Side-chain replacements in an antibody Fv modelled against a Yx(FWY)xxD lipoprotein

The target is a lipoprotein with a Yx(FWY)xxD motif from Pseudomonadota, whose residues are written without a prefix: MQLLRVSTALTALLLSTTVLAADAPPASSPLKSAHGVLVNSSGMTVYTYDKDAAGSGKSSCVETCARNWPPVTAGSAALAEPWSVVTREDGSKQLAHKGKPLYTFIKDKKEGDKTGDGVGGAWHVVTDPAR

The starting Fv, with heavy (HC) and light (LC) chains each numbered sequentially: VH: EVKLEESGGGLVQPGGSMKLSCAASGFTLKYISMDWVRQSPEKGLEWVAEINSEAYNYATNYAESVKGRFTISRDDSRSVVYLQMNNLKPEDTGIYYCTGDGFDYWGQGTTLTVSS VL: DIVLTQSPASLAVSLGQRATISCRASESLNYLGIDELNWFQQKAGQPPKFLIYAASYLLSGVPARFSGSGSGTDFSLIIHPVEEDDTAVYFCQQSKKFPYTFGGGTKLEIK

A model of the two together, with the target as the first chain:
Amino acid sequence: MQLLRVSTALTALLLSTTVLAADAPPASSPLKSAHGVLVNSSGMTVYTYDKDAAGSGKSSCVETCARNWPPVTAGSAALAEPWSVVTREDGSKQLAHKGKPLYTFIKDKKEGDKTGDGVGGAWHVVTDPAR
Amino acid sequence: EVKLEESGGGLVQPGGSMKLSCAASGFTLKYISMDWVRQSPEKGLEWVAEINSEAYNYATNYAESVKGRFTISRDDSRSVVYLQMNNLKPEDTGIYYCTGDGFDYWGQGTTLTVSS
Amino acid sequence: DIVLTQSPASLAVSLGQRATISCRASESLNYLGIDELNWFQQKAGQPPKFLIYAASYLLSGVPARFSGSGSGTDFSLIIHPVEEDDTAVYFCQQSKKFPYTFGGGTKLEIK
């Protein structure tokens, strides 16, 4: 799939929008839900980390922690609430939901795995993100 | 099924070079970190090197004992990880395991013997 | 480097007994609230097999008779009840800092 600056819209909402992009509504959530939790584009469960205070703009899981809990990479597209971007200490861009940076877990091997939930009492799946 | 298969080991004289390969199948290599771990009777299990996934710009880390002599690399399109070993020493003798995805998957190992 | 000291170096247990293997780290393995201590099993002629991560979390497919406990610098791998298939060398490993390091191993024999 590619965006050519003139793209096909997911819906051609009847909105009289002034946006030049095919009058489509803003792109849907950059991630989706499956099995009651938020997942990335490959269907892998994503997690929040309690040491990342919501809205702080910081991603605390660095170095070897990040080997075990890989940050979810933010794309270049503009995001609307509840989505935002956190810039990590190494300059990379991480996707955040409700102000909390998102990660995957290295021990999850397939869609539906949620083996990171509750690890250390600090790692949590994101349940039904619309709440 | 995930499978890792090492090759390239053998006998080499001190000061020589050798390149190990690790063929991976059963997952998409570019999303995972890969490591080399070696094992010898004298030192047991010893982590050697790591190469991270595409998301981490393939960053590498090395054990101090091999830094400057060994180079880990990967070719994600061919699903192969390499370990280039230069200036080999008798202390580098051992079984070299390719391991991946946080040490969850291991090959059967390939043996390197550095001896005159 | 973080040194991991395992004890005992070997032990023999009867079927159905509890085996306890200790691992002590030269510094705390707690990193950002998680104890970064892992356990591996290695059977003769085979590569290591990952059993437990973050001190106490079993990998998928590992039997419930394996468990891990401990925190900080002192950790244990517990096998109860011990079965014939458990004959192996067991290694602890830390993933808090590079270089990752392994314990010297504990050989478990079933009698």
């Amino acid at each position: 799939m590619q965006l050519l600056r003139v793209s096909t819209a997911l819906t051609a909402l009847l909105l009289s929008t002034t946006v030049l992009a095919a009058d489509a509504p803003p792109a849907s959530s950059p991630l989706k839900s499956a099995h009651g939790v938020l997942v990335n584009s490959s269907g892998m469960t994503v997690y929040t980390y309690d040491k990342d205070a919501a809205g702080s703009g910081k991603s605390s899981c660095v170095e070897t922690c990040a080997r075990n809990w890989p940050p979810v990479t933010a794309g270049s597209a503009a995001l609307a609430e509840p989505w935002s971007v956190v810039t990590r200490e190494d300059g990379s861009k991480q996707l955040a939901h409700k102000g909390k940076p998102l990660y995957t877990f290295i021990k999850d091997k397939k869609e539906g795995d949620k083996t990171g939930d509750g690890v250390g009492g600090a790692w949590h799946v994101v349940t039904d993100p619309a709440r | 099924e995930v499978k890792l298969e090492e090759s390239g080991g053998g006998l080499v004289q001190p000061g020589g070079s050798m390149k190990l390969s690790c063929a991976a199948s059963g997952f998409t290599l570019k999303y995972i970190s890969m490591d080399w771990v070696r094992q010898s009777p004298e030192k047991g299990l010893e982590w050697v090197a790591e190469i991270n996934s595409e998301a981490y710009n393939y960053a590498t880390n090395y054990a101090e004992s091999v830094k400057g002599r060994f180079t880990i690399s990967r070719d994600d399109s061919r699903s192969v990880v390499y370990l280039q070993m230069n200036n080999l020493k008798p202390e580098d003798t051992g079984i070299y395991y390719c391991t991946g995805d946080g040490f969850d998957y291991w090959g059967q190992g390939t043996t390197l013997t550095v001896s005159s | 480097d973080i040194v991991l000291t395992q004890s005992p170096a070997s032990l023999a247990v009867s079927l159905g007994q509890r085996a306890t293997i200790s691992c002590r780290a030269s510094e705390s393995l707690n990193y950002l609230g998680i104890d970064e201590l892992n356990w591996f099993q290695q059977k003769a002629g085979q590569p290591p097999k990952f059993l437990i991560y973050a001190a106490s979390y079993l990998l998928s497919g590992v039997p419930a008779r394996f468990s891990g406990s401990g925190s900080g610098t002192d950790f244990s791998l517990i096998i109860h009840p011990v079965e014939e298939d458990d004959t192996a060398v067991y290694f602890c490993q830390q993933s808090k800092k590079f270089p990752y390091t392994f314990g010297g191993g504990t050989k478990l024999e079933i009698k």

All structures and binding outcomes described here are computational predictions, and none has been measured.

The first variant, HC A55Y, is predicted to weaken binding. In the starting design, the alanine in CDR-H2 only grazes T73. The tyrosine variant cannot be placed reliably on the target, so its contacts are unknown, although a rigid ring may be too bulky for this spot.

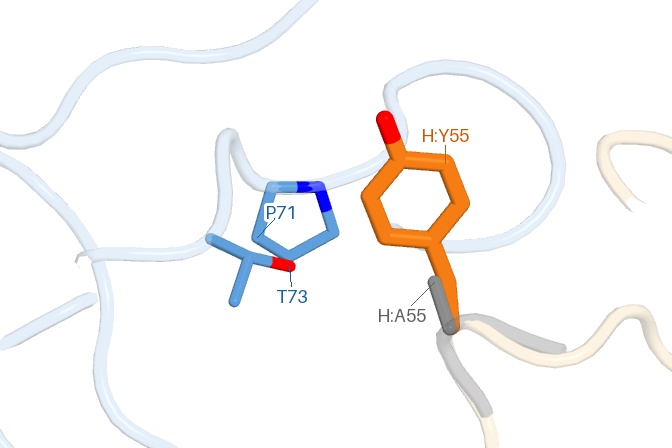
HC A55Y laid onto the parent's pose near P71 and T73, with the old side chain gray, the new one orange and target residues blue. In every panel, a dashed line is a polar contact in that particular model; some don't hold up in repeat predictions, and the text doesn't count them.

HC A55Q is predicted to strengthen binding. Glutamine reaches beyond the alanine to form hydrogen bonds with T73 and the backbone of P71, while LC I34 gains contact with W123 and LC Y100 with R67. A slender, flexible side chain with a polar tip seems to suit this loop better than a methyl group or a ring. This variant becomes the parent.

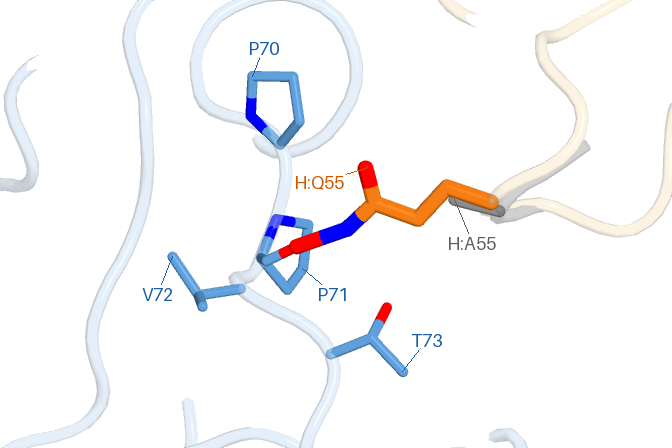
HC A55Q beside target residues P70 to T73.

With LC Y53I, the modelled interaction gets much weaker. This framework tyrosine lies against F105 and K107 and donates a hydrogen bond to the backbone of T115. The variant's binding mode is uncertain, but a short, branched isoleucine offers neither the flat surface nor the hydroxyl.

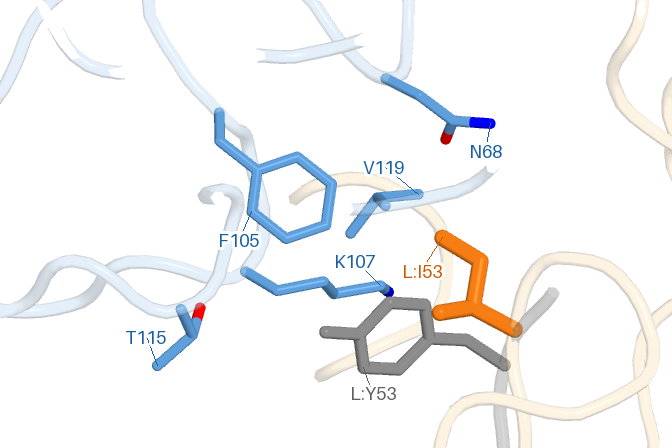
LC Y53I with F105, K107 and T115.

LC K97Y, in CDR-L3, is predicted to be deleterious. The lysine makes only marginal contact with T64, and the variant yields no dependable model of the complex, so the contacts leave the loss unexplained.

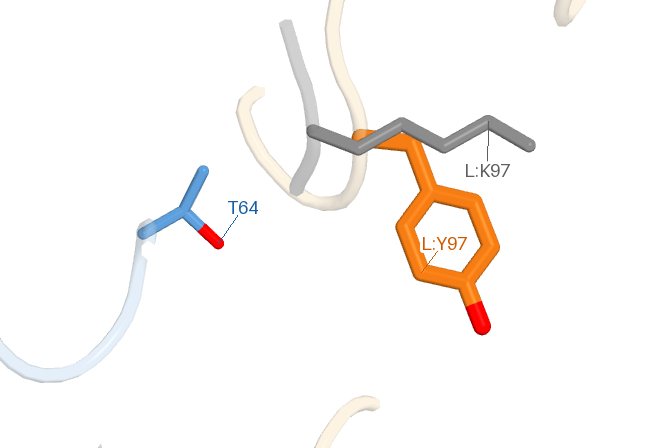
LC K97Y next to T64.

A variant combining HC F103Y and HC D104E in CDR-H3 is predicted to bind far more weakly. In the parent, HC F103 just brushes R67, whereas HC D104 forms salt bridges with K107 and K109. Glutamate keeps the charge but carries it farther out, which could spoil that pairing. With no reliable structure and an added hydroxyl next door, neither replacement can be singled out.

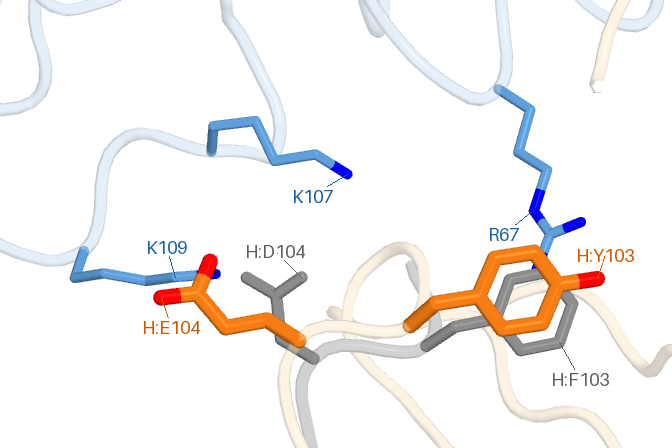
HC F103Y and HC D104E with R67, K107 and K109.

LC Y57S is predicted to weaken binding sharply. The CDR-L2 tyrosine rests on V119 and hydrogen-bonds to the backbone of G120. The variant's position on the target is unresolved, but serine is probably too short to cover the valine or bring its hydroxyl to the same backbone.

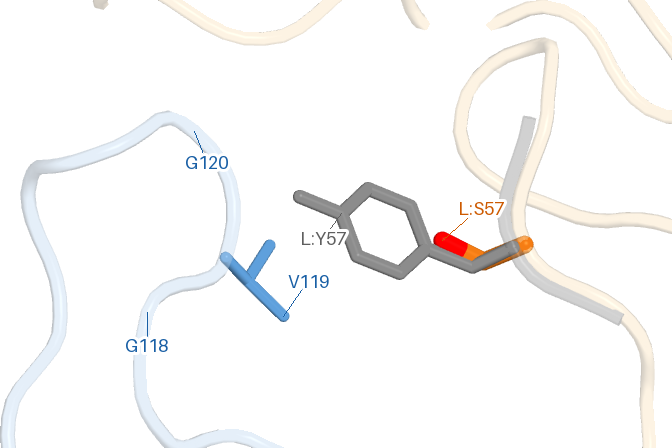
LC Y57S beside G118, V119 and G120.

The prediction for LC Y53M is strongly deleterious, again without a trustworthy pose. Methionine is longer and more adaptable than isoleucine, yet evidently does not substitute for tyrosine against F105, K107 and T115. Hydrophobicity alone appears insufficient here.

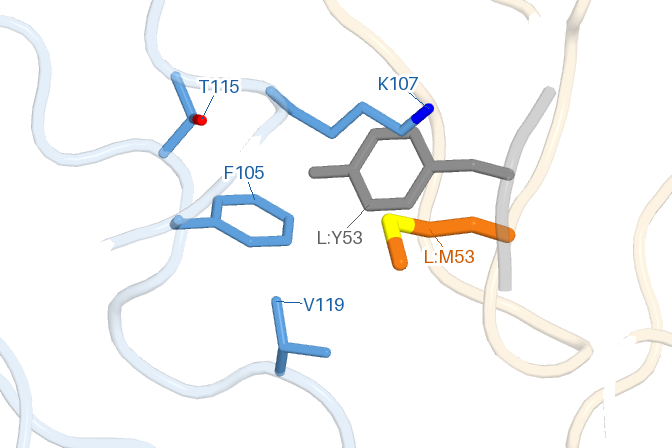
LC Y53M with F105, K107 and T115.

When HC Y105W is paired with LC E36Y, the modelled interaction becomes much weaker. HC Y105, in CDR-H3, has only slight contact with K109 in the parent, and LC E36, in CDR-L1, hydrogen-bonds to N68. Both replacements add bulk, and the second removes a carboxylate suited to the asparagine's amide. Either could be responsible, and the complex is too uncertain to say more.

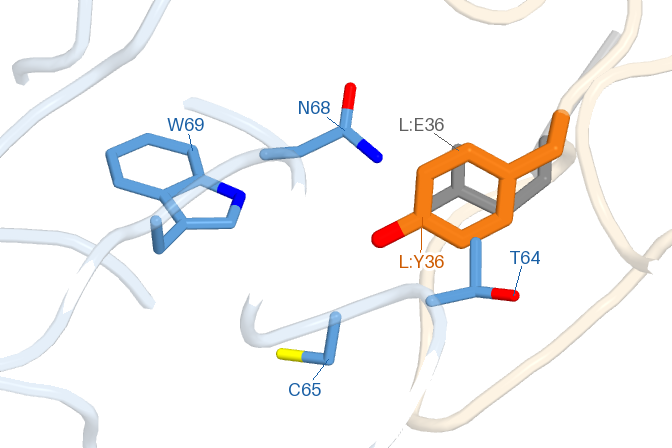
LC E36Y near T64, C65, N68 and W69.

LC Y100F is predicted to be highly beneficial. The CDR-L3 ring stays against T64 and R67 but gives up its hydrogen bond to R67. Also lost are the close packing of HC E50 with R67, that of LC I34 with W123, and the hydrogen bond from the LC S95 backbone to T64. These losses do not explain the gain; one possibility is that burying the hydroxyl costs more than its bond returns. The replacement joins HC A55Q in the parent.

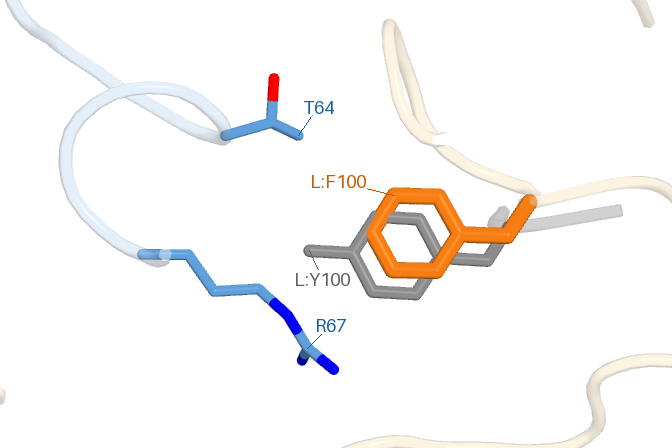
LC Y100F with T64 and R67.

Together, HC S33D and LC I34F are predicted to weaken binding. The aspartate in CDR-H1 remains at the fringe of R67, like the serine, and forms no salt bridge. The phenylalanine in CDR-L1 meets V119 as the isoleucine does, while LC F98 and LC F100 lose contact with T64. The added charge and bulk thus find no new partner and may shift CDR-L3, though their separate effects are unknown.

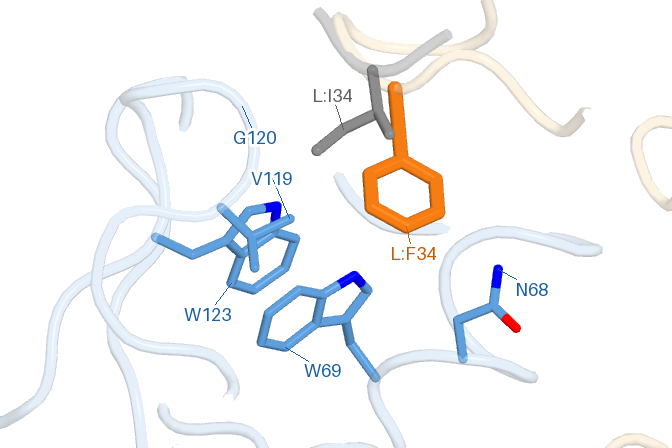
LC I34F near V119, G120 and W123.

The variant carrying HC S33V and HC Y56F is predicted to bind much more tightly. Valine keeps the light contact with R67 and adds one with I106. In CDR-H2, the tyrosine had touched P71 and hydrogen-bonded to the backbone of A66; phenylalanine loses that bond but lies across A66, P70 and P71. HC E50 also regains its packing with R67. Nonpolar groups plausibly suit the isoleucine and the alanine–proline surface, but the credit cannot be divided. Both replacements pass into the parent.

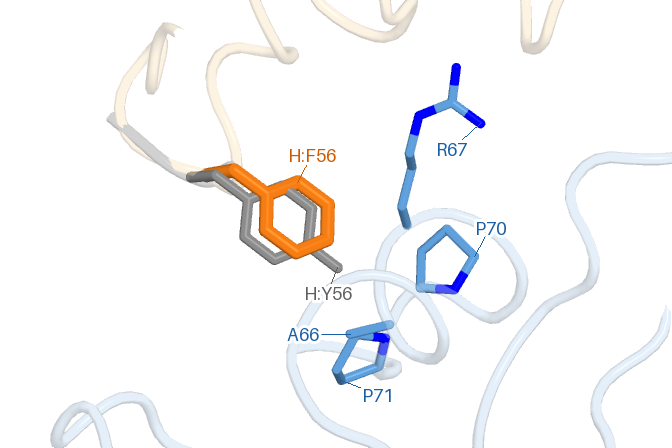
HC Y56F with A66, R67, P70 and P71.

HC D104N is predicted to weaken binding greatly. Asparagine still contacts K109 and hydrogen-bonds to K107 and the backbone of I106, but the salt bridges to the lysines are gone. HC D101 also loses its salt bridge, backbone hydrogen bond and packing with K109, and a new hydrogen bond from LC Y31 to E63 does not compensate. Since the amide is nearly the size of the carboxylate, the missing charge is the likely cause.

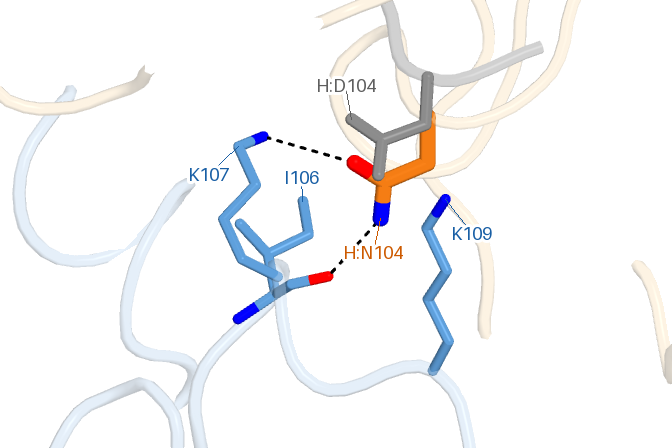
HC D104N with I106, K107 and K109.

For HC G102A with LC I34M, the modelled interaction gets weaker. The alanine in CDR-H3 preserves the glycine's backbone hydrogen bond to K107 and adds contact with I106, while methionine extends from V119 to G120. LC Y53, however, loses its hydrogen bond to T115. The extra contacts may come at the cost of a poorer fit, but the cause is unclear and cannot be assigned to one replacement.

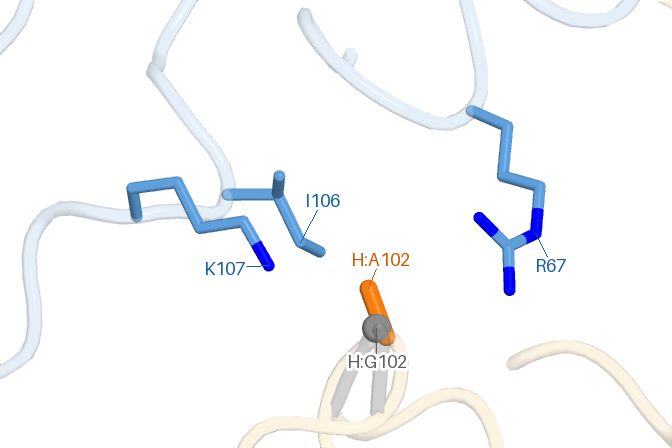
HC G102A near R67, I106 and K107.

HC D104Y is predicted to be strongly deleterious. The ring lies against K109 but cannot form the aspartate's salt bridges, despite gains elsewhere between LC I34 and W123 and between LC Y57 and the G118 backbone. As with asparagine, a neutral side chain seems a poor match for the paired lysines.

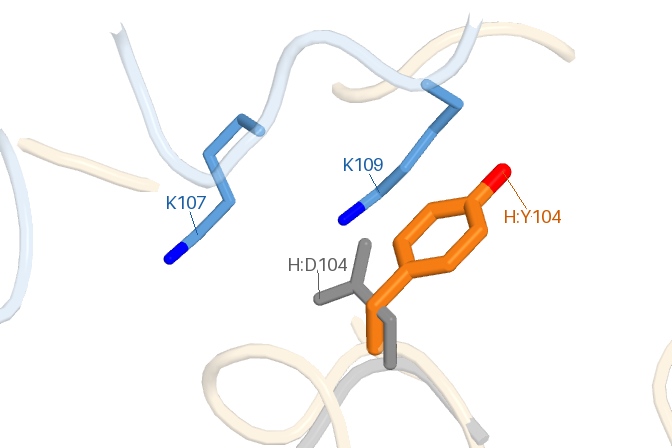
HC D104Y with K107 and K109.

LC Y53F is predicted to be roughly neutral. Phenylalanine forfeits the hydrogen bond to T115, keeps the packing with F105 and K107, and adds contact with N68. Set beside the isoleucine and methionine variants, this suggests that the aromatic ring matters and the hydroxyl is dispensable. The parent retains tyrosine.

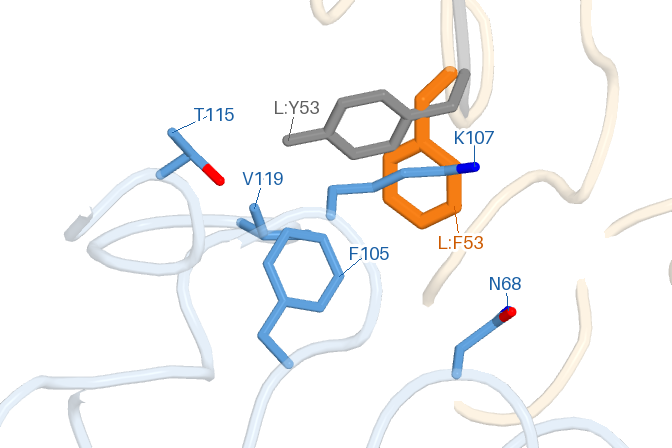
LC Y53F with N68, F105, K107 and T115.

Combining HC D101P with HC D104Y is predicted to weaken binding severely. In the parent, HC D101 holds K109 through its backbone, its charge and close packing, and HC D104 pairs with both lysines. The variant removes these charges from CDR-H3 and has no well-defined bound arrangement. Because HC D104Y alone already carries a large predicted penalty, the proline's share is unknown.

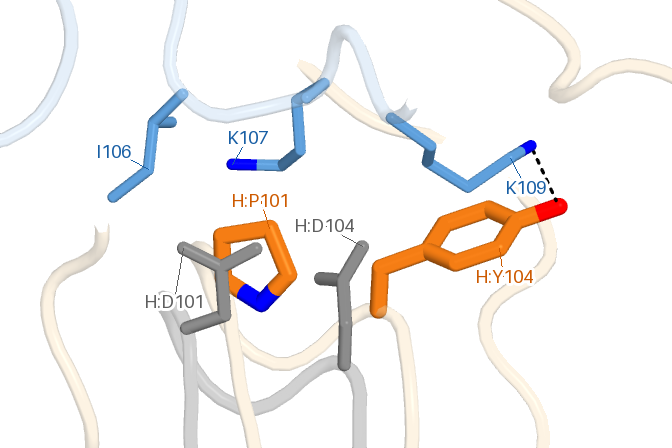
HC D101P and HC D104Y with I106, K107 and K109.

The LC L32N variant is predicted to bind more weakly. The backbone hydrogen bond from this CDR-L1 position to Y49 survives, but the leucine's contact with C65 disappears. A polar amide is presumably a poorer partner for the largely nonpolar cysteine.

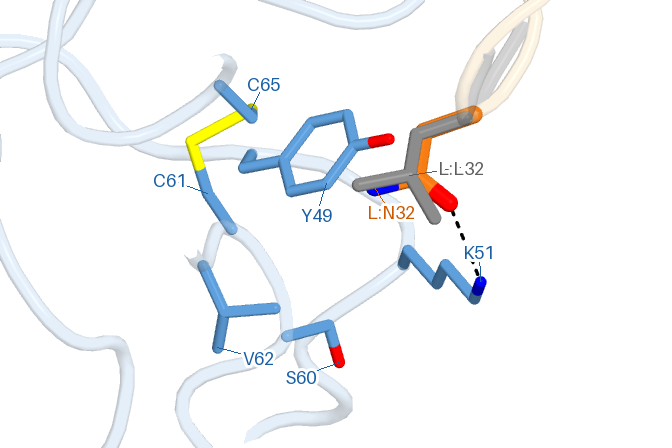
LC L32N near Y49, C61, V62 and C65.

The best design overall carries HC S33V, HC A55Q, HC Y56F and LC Y100F. Its interface is modelled with confidence, and it is predicted to bind much more tightly than the starting Fv: VH: EVKLEESGGGLVQPGGSMKLSCAASGFTLKYIVMDWVRQSPEKGLEWVAEINSEQFNYATNYAESVKGRFTISRDDSRSVVYLQMNNLKPEDTGIYYCTGDGFDYWGQGTTLTVSS VL: DIVLTQSPASLAVSLGQRATISCRASESLNYLGIDELNWFQQKAGQPPKFLIYAASYLLSGVPARFSGSGSGTDFSLIIHPVEEDDTAVYFCQQSKKFPFTFGGGTKLEIK

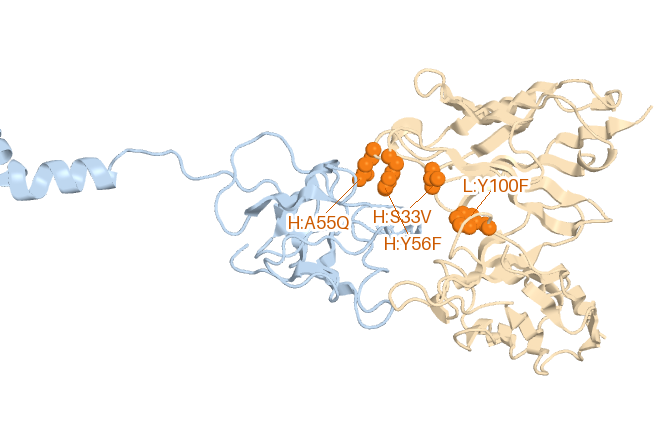
The final complex, with the target pale blue, the Fv pale orange and the side chains that differ from the start as orange spheres.

Against this target, the predictions favor acidic side chains facing the basic residues. The clearest case is aspartate at HC 104, which engages K107 and K109 alongside HC D101. In the final model HC D35 and HC E50 likewise pair with R67, and LC E36 hydrogen-bonds to N68, though none of these was tested alone. The predictions also favor aromatic rings at LC 53 against F105 and K107, at LC 57 against V119, and at LC 100 against T64 and R67. Phenylalanine is preferred at LC 100 and does about as well as tyrosine at LC 53. Leucine suits LC 32 beside C65, and glutamine at HC 55 reaches the P71 backbone. Valine at HC 33 and phenylalanine at HC 56, the latter covering A66, P70 and P71, are favored as a pair.

The changes to avoid, on these predictions, are neutralizing HC 104, removing the ring at LC 53 or LC 57, putting a polar amide at LC 32, and introducing tyrosine at HC 55 or LC 97. Extra contacts alone are a poor guide, since several variants that add them are predicted to bind more weakly, while both large gains accompany the loss of a tyrosine hydroxyl and its hydrogen bond.